The target is a type II bacterial toxin-antitoxin system ParE-like toxin domain-containing protein from Clostridia.

Target sequence: MKKNYEVRLSKGAVKDLKKMETALRDFIYSKIYEIAEDPYKNERLSGSFKELRSQHSKFRGVEYRVIYYIDEQGRLIIIALVGSRENIYKELVRRL

Starting nanobody (VHH), numbered sequentially rather than by an antibody scheme: QVQLVESGGALVQPGGSLRLSCAASGRTSSIVEVRWYRQAPGKEREWVAYIGLNSGAILYEDSVKGRFTISRDDARNTVYLQMNSLKPEDTAVYYCAAMSVYNAIIRIYWGQGTQVTVSS

Here is the predicted structure of the unmutated complex.
Amino acid sequence: MKKNYEVRLSKGAVKDLKKMETALRDFIYSKIYEIAEDPYKNERLSGSFKELRSQHSKFRGVEYRVIYYIDEQGRLIIIALVGSRENIYKELVRRL
Amino acid sequence: QVQLVESGGALVQPGGSLRLSCAASGRTSSIVEVRWYRQAPGKEREWVAYIGLNSGAILYEDSVKGRFTISRDDARNTVYLQMNSLKPEDTAVYYCAAMSVYNAIIRIYWGQGTQVTVSS
Repeated sequence: MKKNYEVRLSKGAVKDLKKMETALRDFIYSKIYEIAEDPYKNERLSGSFKELRSQHSKFRGVEYRVIYYIDEQGRLIIIALVGSRENIYKELVRRL
Repeated sequence: QVQLVESGGALVQPGGSLRLSCAASGRTSSIVEVRWYRQAPGKEREWVAYIGLNSGAILYEDSVKGRFTISRDDARNTVYLQMNSLKPEDTAVYYCAAMSVYNAIIRIYWGQGTQVTVSS
């Protein structure tokens, strides 16, 4: 039986997804599915964000990141933000 | 709360065709994508096909391209997998899975599966 994590989107992640064109948003949803199947697969960020993990993907030549953390007690995965590689760190600092 | 029921699995000869159905009920408007998976005896479950319900994007695993077609009927809340030119290696239990996004919560729902057997 697969582990059953609930996935939640932060308010910021909801806004990130709403801004995306439909094809990109569907692609990112499929990547979030992969996170739910194996939440510990992706590496942790370093420094002051070391509780966060980053999933890397590429869509139509652009690199994207899904930033999330795991609340193991609640069996939750929280999607903190989604964005392109170029902008993700600035957005992370600005929002957190 | 989404429920999925697969149907259409059967015994068929090599070269034959089947259409599988994945009927959804409950909060179906929250479903953003549907996937088909299959699991052969003694093997890990593998992805077969994908449809994004908002974008209409469709993807297939390489070994089924050109033979399988995923489609949808929104009025019936049903996704289909048309399987043509079936081979013995297509023998498996076929599952549909739906991703739901509701109130910022993402959940994956699974059907119980339908058996497809391709044999002489």

All structures and binding outcomes here are computational predictions, not measurements.

The first design carries S55→Y in the binder's CDR2. The original serine lies against target T22, A23 and D26, and hydrogen bonds to D26 through both its side chain and its backbone. The mutant ranks worse than the starting design, which remains the current lead. It cannot be placed on the target with confidence, but a plausible reading is that an aromatic ring is too bulky for a site where a small hydroxyl approaches the aspartate closely.

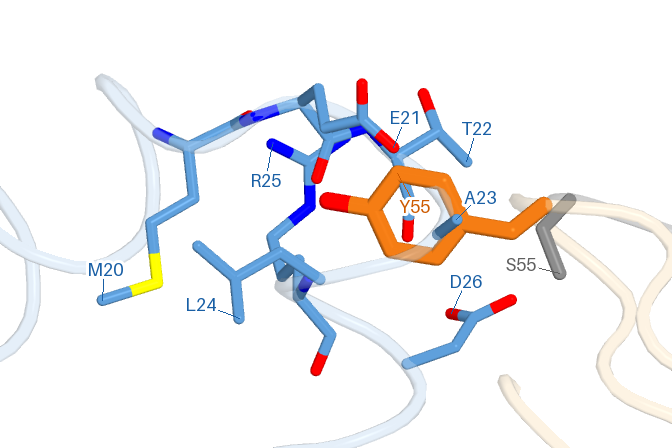
S55→Y laid onto the earlier design's pose, with the old side chain gray, the new one orange and target residues, including T22, A23 and D26, blue. In every panel, a dashed line is a polar contact in that particular model; a bond that most other predictions lack is treated as absent in the text.

In CDR1, E33→W replaces a glutamate that only grazes target D26, Y29 and S30. Predicted affinity decreases, and the glutamate stays. No reliable binding geometry emerges; the large, rigid indole may need more room than this helical surface leaves.

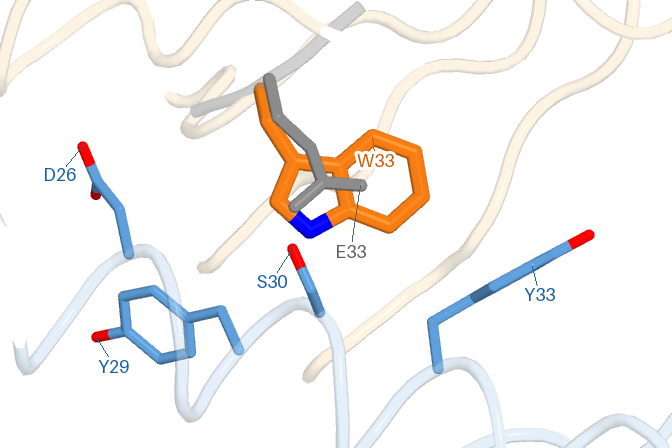
E33→W beside target D26, Y29, S30 and Y33.

S55→H returns to the binder serine that touches target T22 and A23 and bonds to D26. This design scores below the current lead and is set aside. Its placement is uncertain. Histidine can form hydrogen bonds, but its ring probably cannot reproduce the short reach of serine.

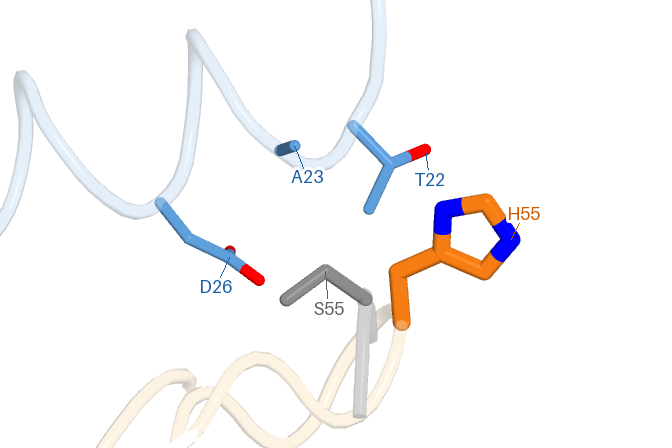
S55→H with target T22, A23 and D26.

E33→M puts a flexible, uncharged chain in place of the glutamate at the fringe of target D26, Y29 and S30. The mutation is predicted to be tolerated, ranking about level with the current lead, and is not adopted. Methionine rests on target Y29 and S30. Elsewhere, binder I106 gains contact with target Y29, while binder S55 loses its packing against target D26, so gains and losses may cancel.

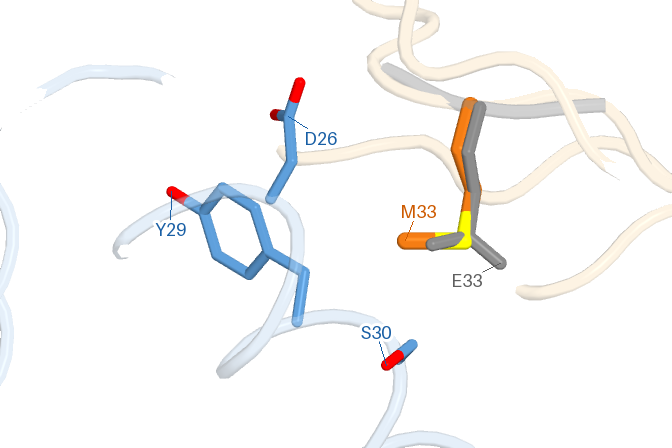
E33→M with target D26, Y29 and S30.

In CDR3, V101→I enlarges a valine that sits against target Y29. The design is inferior by the score, and valine is retained. Without a dependable model of the complex, the cause is unclear, although the fit beside the tyrosine may be too close for an extra carbon.

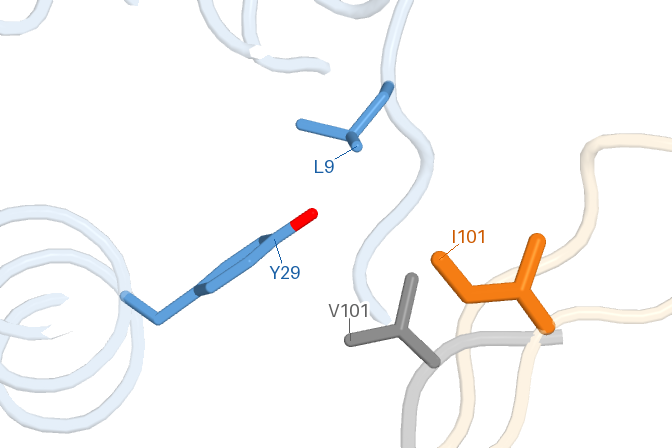
V101→I near target L9 and Y29.

I105→T alters a CDR3 isoleucine that leans on E6, in a strand of the target. The mutation is predicted to be advantageous, and this design becomes the current lead. Threonine keeps the contact with E6, and neighboring binder I106 now also reaches target Y29. A smaller, polar side chain likely suits the acidic neighbor better, while retaining the β-branching that favors an extended backbone.

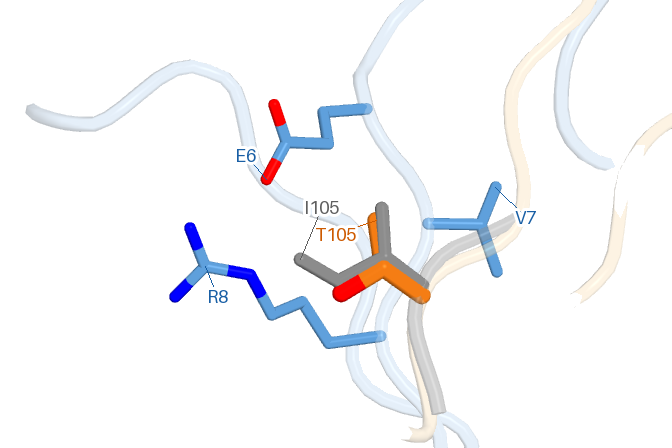
I105→T alongside target E6, V7 and R8.

With T105 in place, A104→D changes a CDR3 alanine that touches target L9 and shares a main-chain hydrogen bond with it. Predicted affinity decreases sharply, and the mutation is dropped. The bound arrangement is unresolved. A carboxylate next to leucine would be costly to strip of water, which could unsettle the backbone pairing.

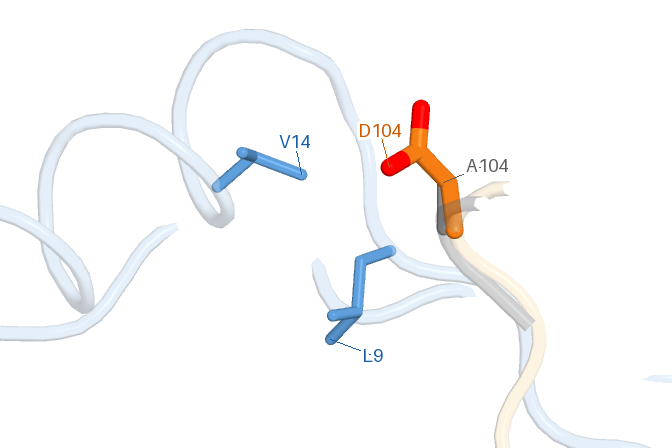
A104→D near target L9 and V14.

M99→V shortens the CDR3 methionine that lies against target Y29 and Y33. The design ranks far worse than the current lead, which stands. No trustworthy complex is obtained, but short, branched valine presumably lacks the reach and flexibility to fit against both tyrosines.

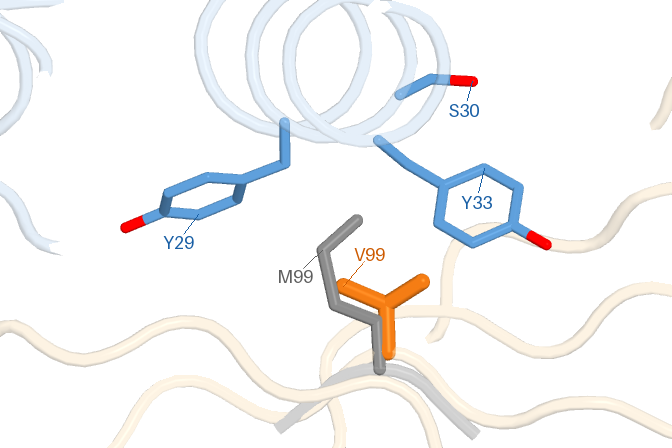
M99→V with target Y29, S30 and Y33.

In CDR2, N54→S replaces an asparagine that makes only glancing contact with target T22 and D26. The mutation is predicted to be strongly damaging and is not kept. The mutant has no well-defined position on the target, and the sparse original contacts do not explain so large an effect. The asparagine may help shape the loop.

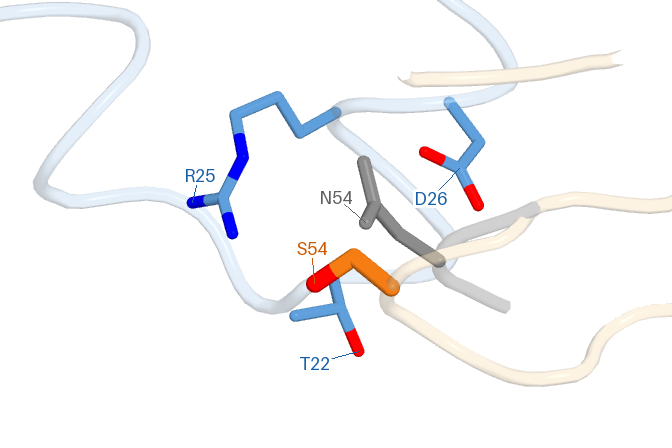
N54→S near target T22, R25 and D26.

S55→R introduces a long, positive side chain where, in the current lead, serine contacts target T22 and hydrogen bonds to D26. The design scores far below the current lead and is discarded. Although arginine could in principle pair with the aspartate, no convincing binding mode is found. Together with tyrosine and histidine, this result suggests that the position needs a small residue.

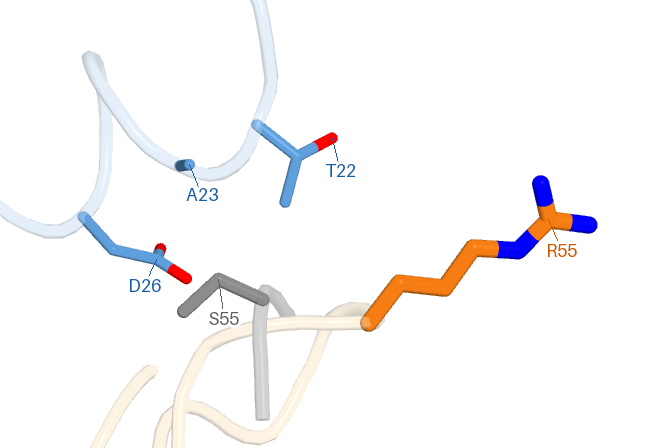
S55→R with target T22, A23 and D26.

I106→D changes a CDR3 isoleucine that nestles among target V7, L9, Y29 and I32 while its backbone pairs with that of V7. This design is markedly inferior by the score, so isoleucine remains. The new contacts cannot be assigned reliably. Aspartate would remove nonpolar surface and bring a charge into a hydrophobic patch between strand and helix, which probably accounts for the loss.

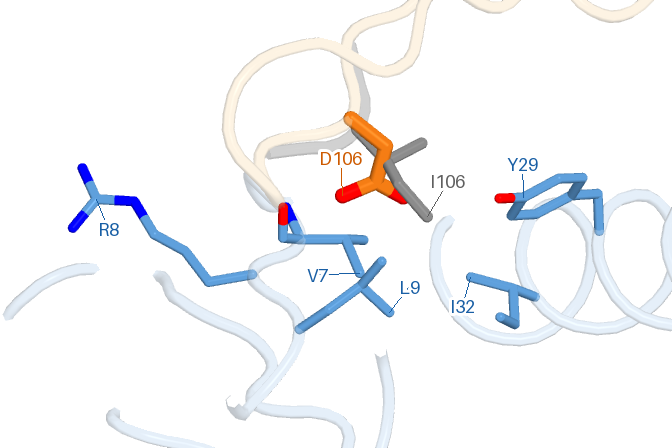
I106→D laid onto the earlier design's pose, among target V7, R8, L9, Y29 and I32.

G52→L adds a side chain to a CDR2 glycine that scarcely reaches target D26. Predicted affinity increases substantially, and the design, now carrying L52 and T105, becomes the current lead. Leucine settles against target D26 and S30. Binder E33 gains packing on S30 and binder N54 gains a hydrogen bond to D26, although binder A104 loses its packing against target L9. The leucine appears to fill vacant space along the helix and may help seat its neighbors.

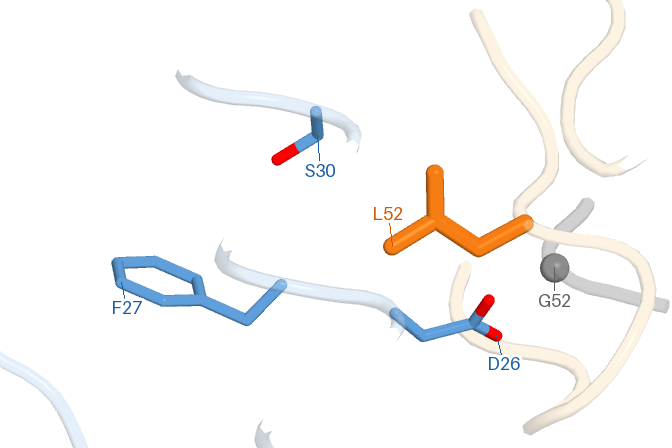
G52→L beside target D26, F27 and S30.

M99→F places an aromatic ring where methionine meets target Y29 and Y33. The design ranks far worse, leaving the current lead unchanged. Phenylalanine contacts both tyrosines and target I32, but binder I106 loses I32. Binder R35 shifts its hydrogen bond from the backbone of target S30 to the side chain, the backbone of binder N54 loses its bond to target D26, and binder A104 regains packing on target L9. The ring seems to displace its neighbors. With the valine result, this points to a need for methionine's slender, adaptable shape.

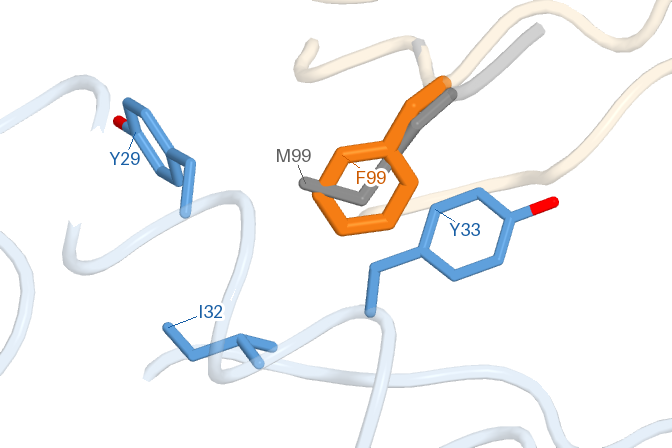
M99→F with target Y29, I32 and Y33.

E33→Q neutralizes the CDR1 glutamate, which now rests against target S30. The design is superior by the score and takes over as the current lead. Glutamine hydrogen bonds to the backbone of target Y29 and lies against target Y33. Its amide can donate to a backbone carbonyl, which is a likely source of the gain: glutamate and methionine cannot, and tryptophan carries its donor on a much bulkier frame. Methionine and tryptophan, however, are assessed only in the starting background.

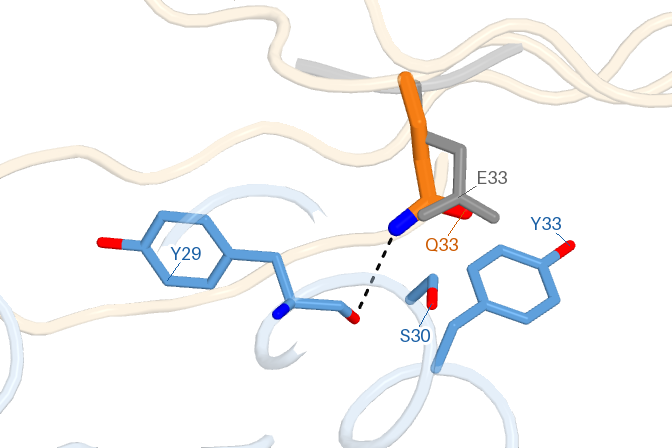
E33→Q with target Y29, S30 and Y33.

T105→S removes a methyl group from the binder threonine that contacts target E6. Predicted affinity is essentially unchanged, and threonine is carried forward. Serine gives up the E6 contact and only brushes target V7 and R8. Packing on E6 therefore seems dispensable, and the earlier gain over isoleucine may reflect smaller size or greater polarity.

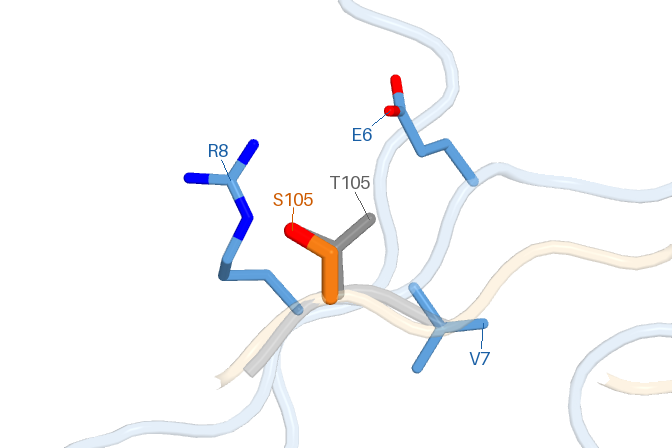
T105→S alongside target E6, V7 and R8.

I108→L moves the branch point of a CDR3 side chain that abuts target Y33. The mutation is predicted to be severely damaging and is rejected. Leucine still touches Y33, but binder Q33 loses both its contact with that ring and its bond to the target Y29 backbone, and binder R35 loses its bond to the target S30 backbone. Isoleucine's exact shape may hold the surfaces in the register that these CDR1 interactions require.

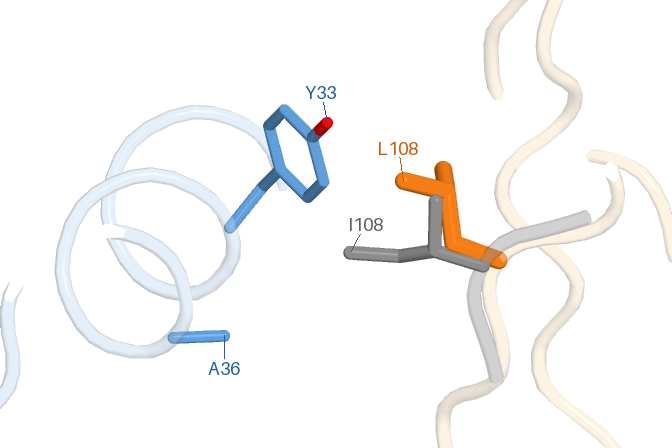
I108→L near target Y33 and A36.

R35→L replaces the CDR1 arginine that hydrogen bonds to the backbone of target S30 and lies along target Y33. The design scores below the current lead, so arginine is kept. Leucine maintains contact with Y33, but its side chain cannot form the hydrogen bond. Binder Q33 also exchanges its interactions with target Y29 and Y33 for packing on S30. Arginine probably both anchors the helix and helps orient the glutamine.

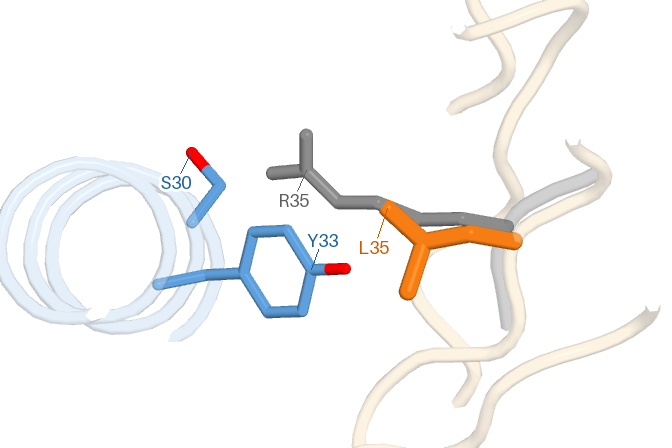
R35→L with target S30 and Y33.

The best design overall combines I105→T, G52→L and E33→Q. It ranks far better than the starting nanobody, and its interface is modelled with confidence.

Final sequence: QVQLVESGGALVQPGGSLRLSCAASGRTSSIVQVRWYRQAPGKEREWVAYILLNSGAILYEDSVKGRFTISRDDARNTVYLQMNSLKPEDTAVYYCAAMSVYNATIRIYWGQGTQVTVSS

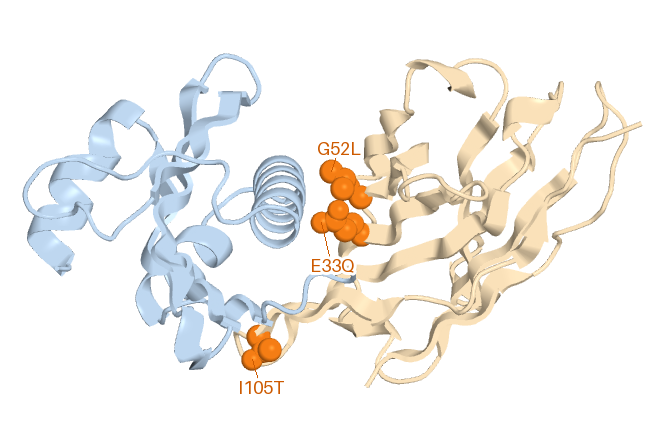
The whole final complex, with the target pale blue, the binder pale orange and the side chains from E33→Q, G52→L and I105→T as orange spheres.

The predictions favor a binder that pairs with the target's E6 to L9 strand while fitting closely against the helical surface from A23 to E37. On the strand side, binder A104 and I106 make backbone hydrogen bonds to target L9 and V7, and I106 fills the adjacent hydrophobic patch. Both positions favor their nonpolar residues over aspartate. Between them, position 105 suits a small polar residue, threonine or serine. Binder R107 forms a salt bridge with target E6, although no mutation tests its contribution.

Around target Y29 and Y33, the predictions favor specific hydrophobic shapes: methionine at binder position 99, valine at 101 and isoleucine at 108. Binder V32 and framework Y37, both untested, add packing here, and Y37 hydrogen bonds to target Y33 and E37. Binder positions 33 and 35 do best with glutamine and arginine, flexible donors that reach the helix backbone. Near target D26, the preferred CDR2 has a space-filling leucine at 52, asparagine at 54 and a small, hydrogen-bonding serine at 55.

The predictions disfavor bulky residues at binder position 55, tryptophan at 33, serine at 54, leucine at 35 and negative charge at 104 or 106. They also argue against treating hydrophobic residues as interchangeable at 99, 101 and 108, since a replacement can keep its own contacts yet cost interactions elsewhere in the interface.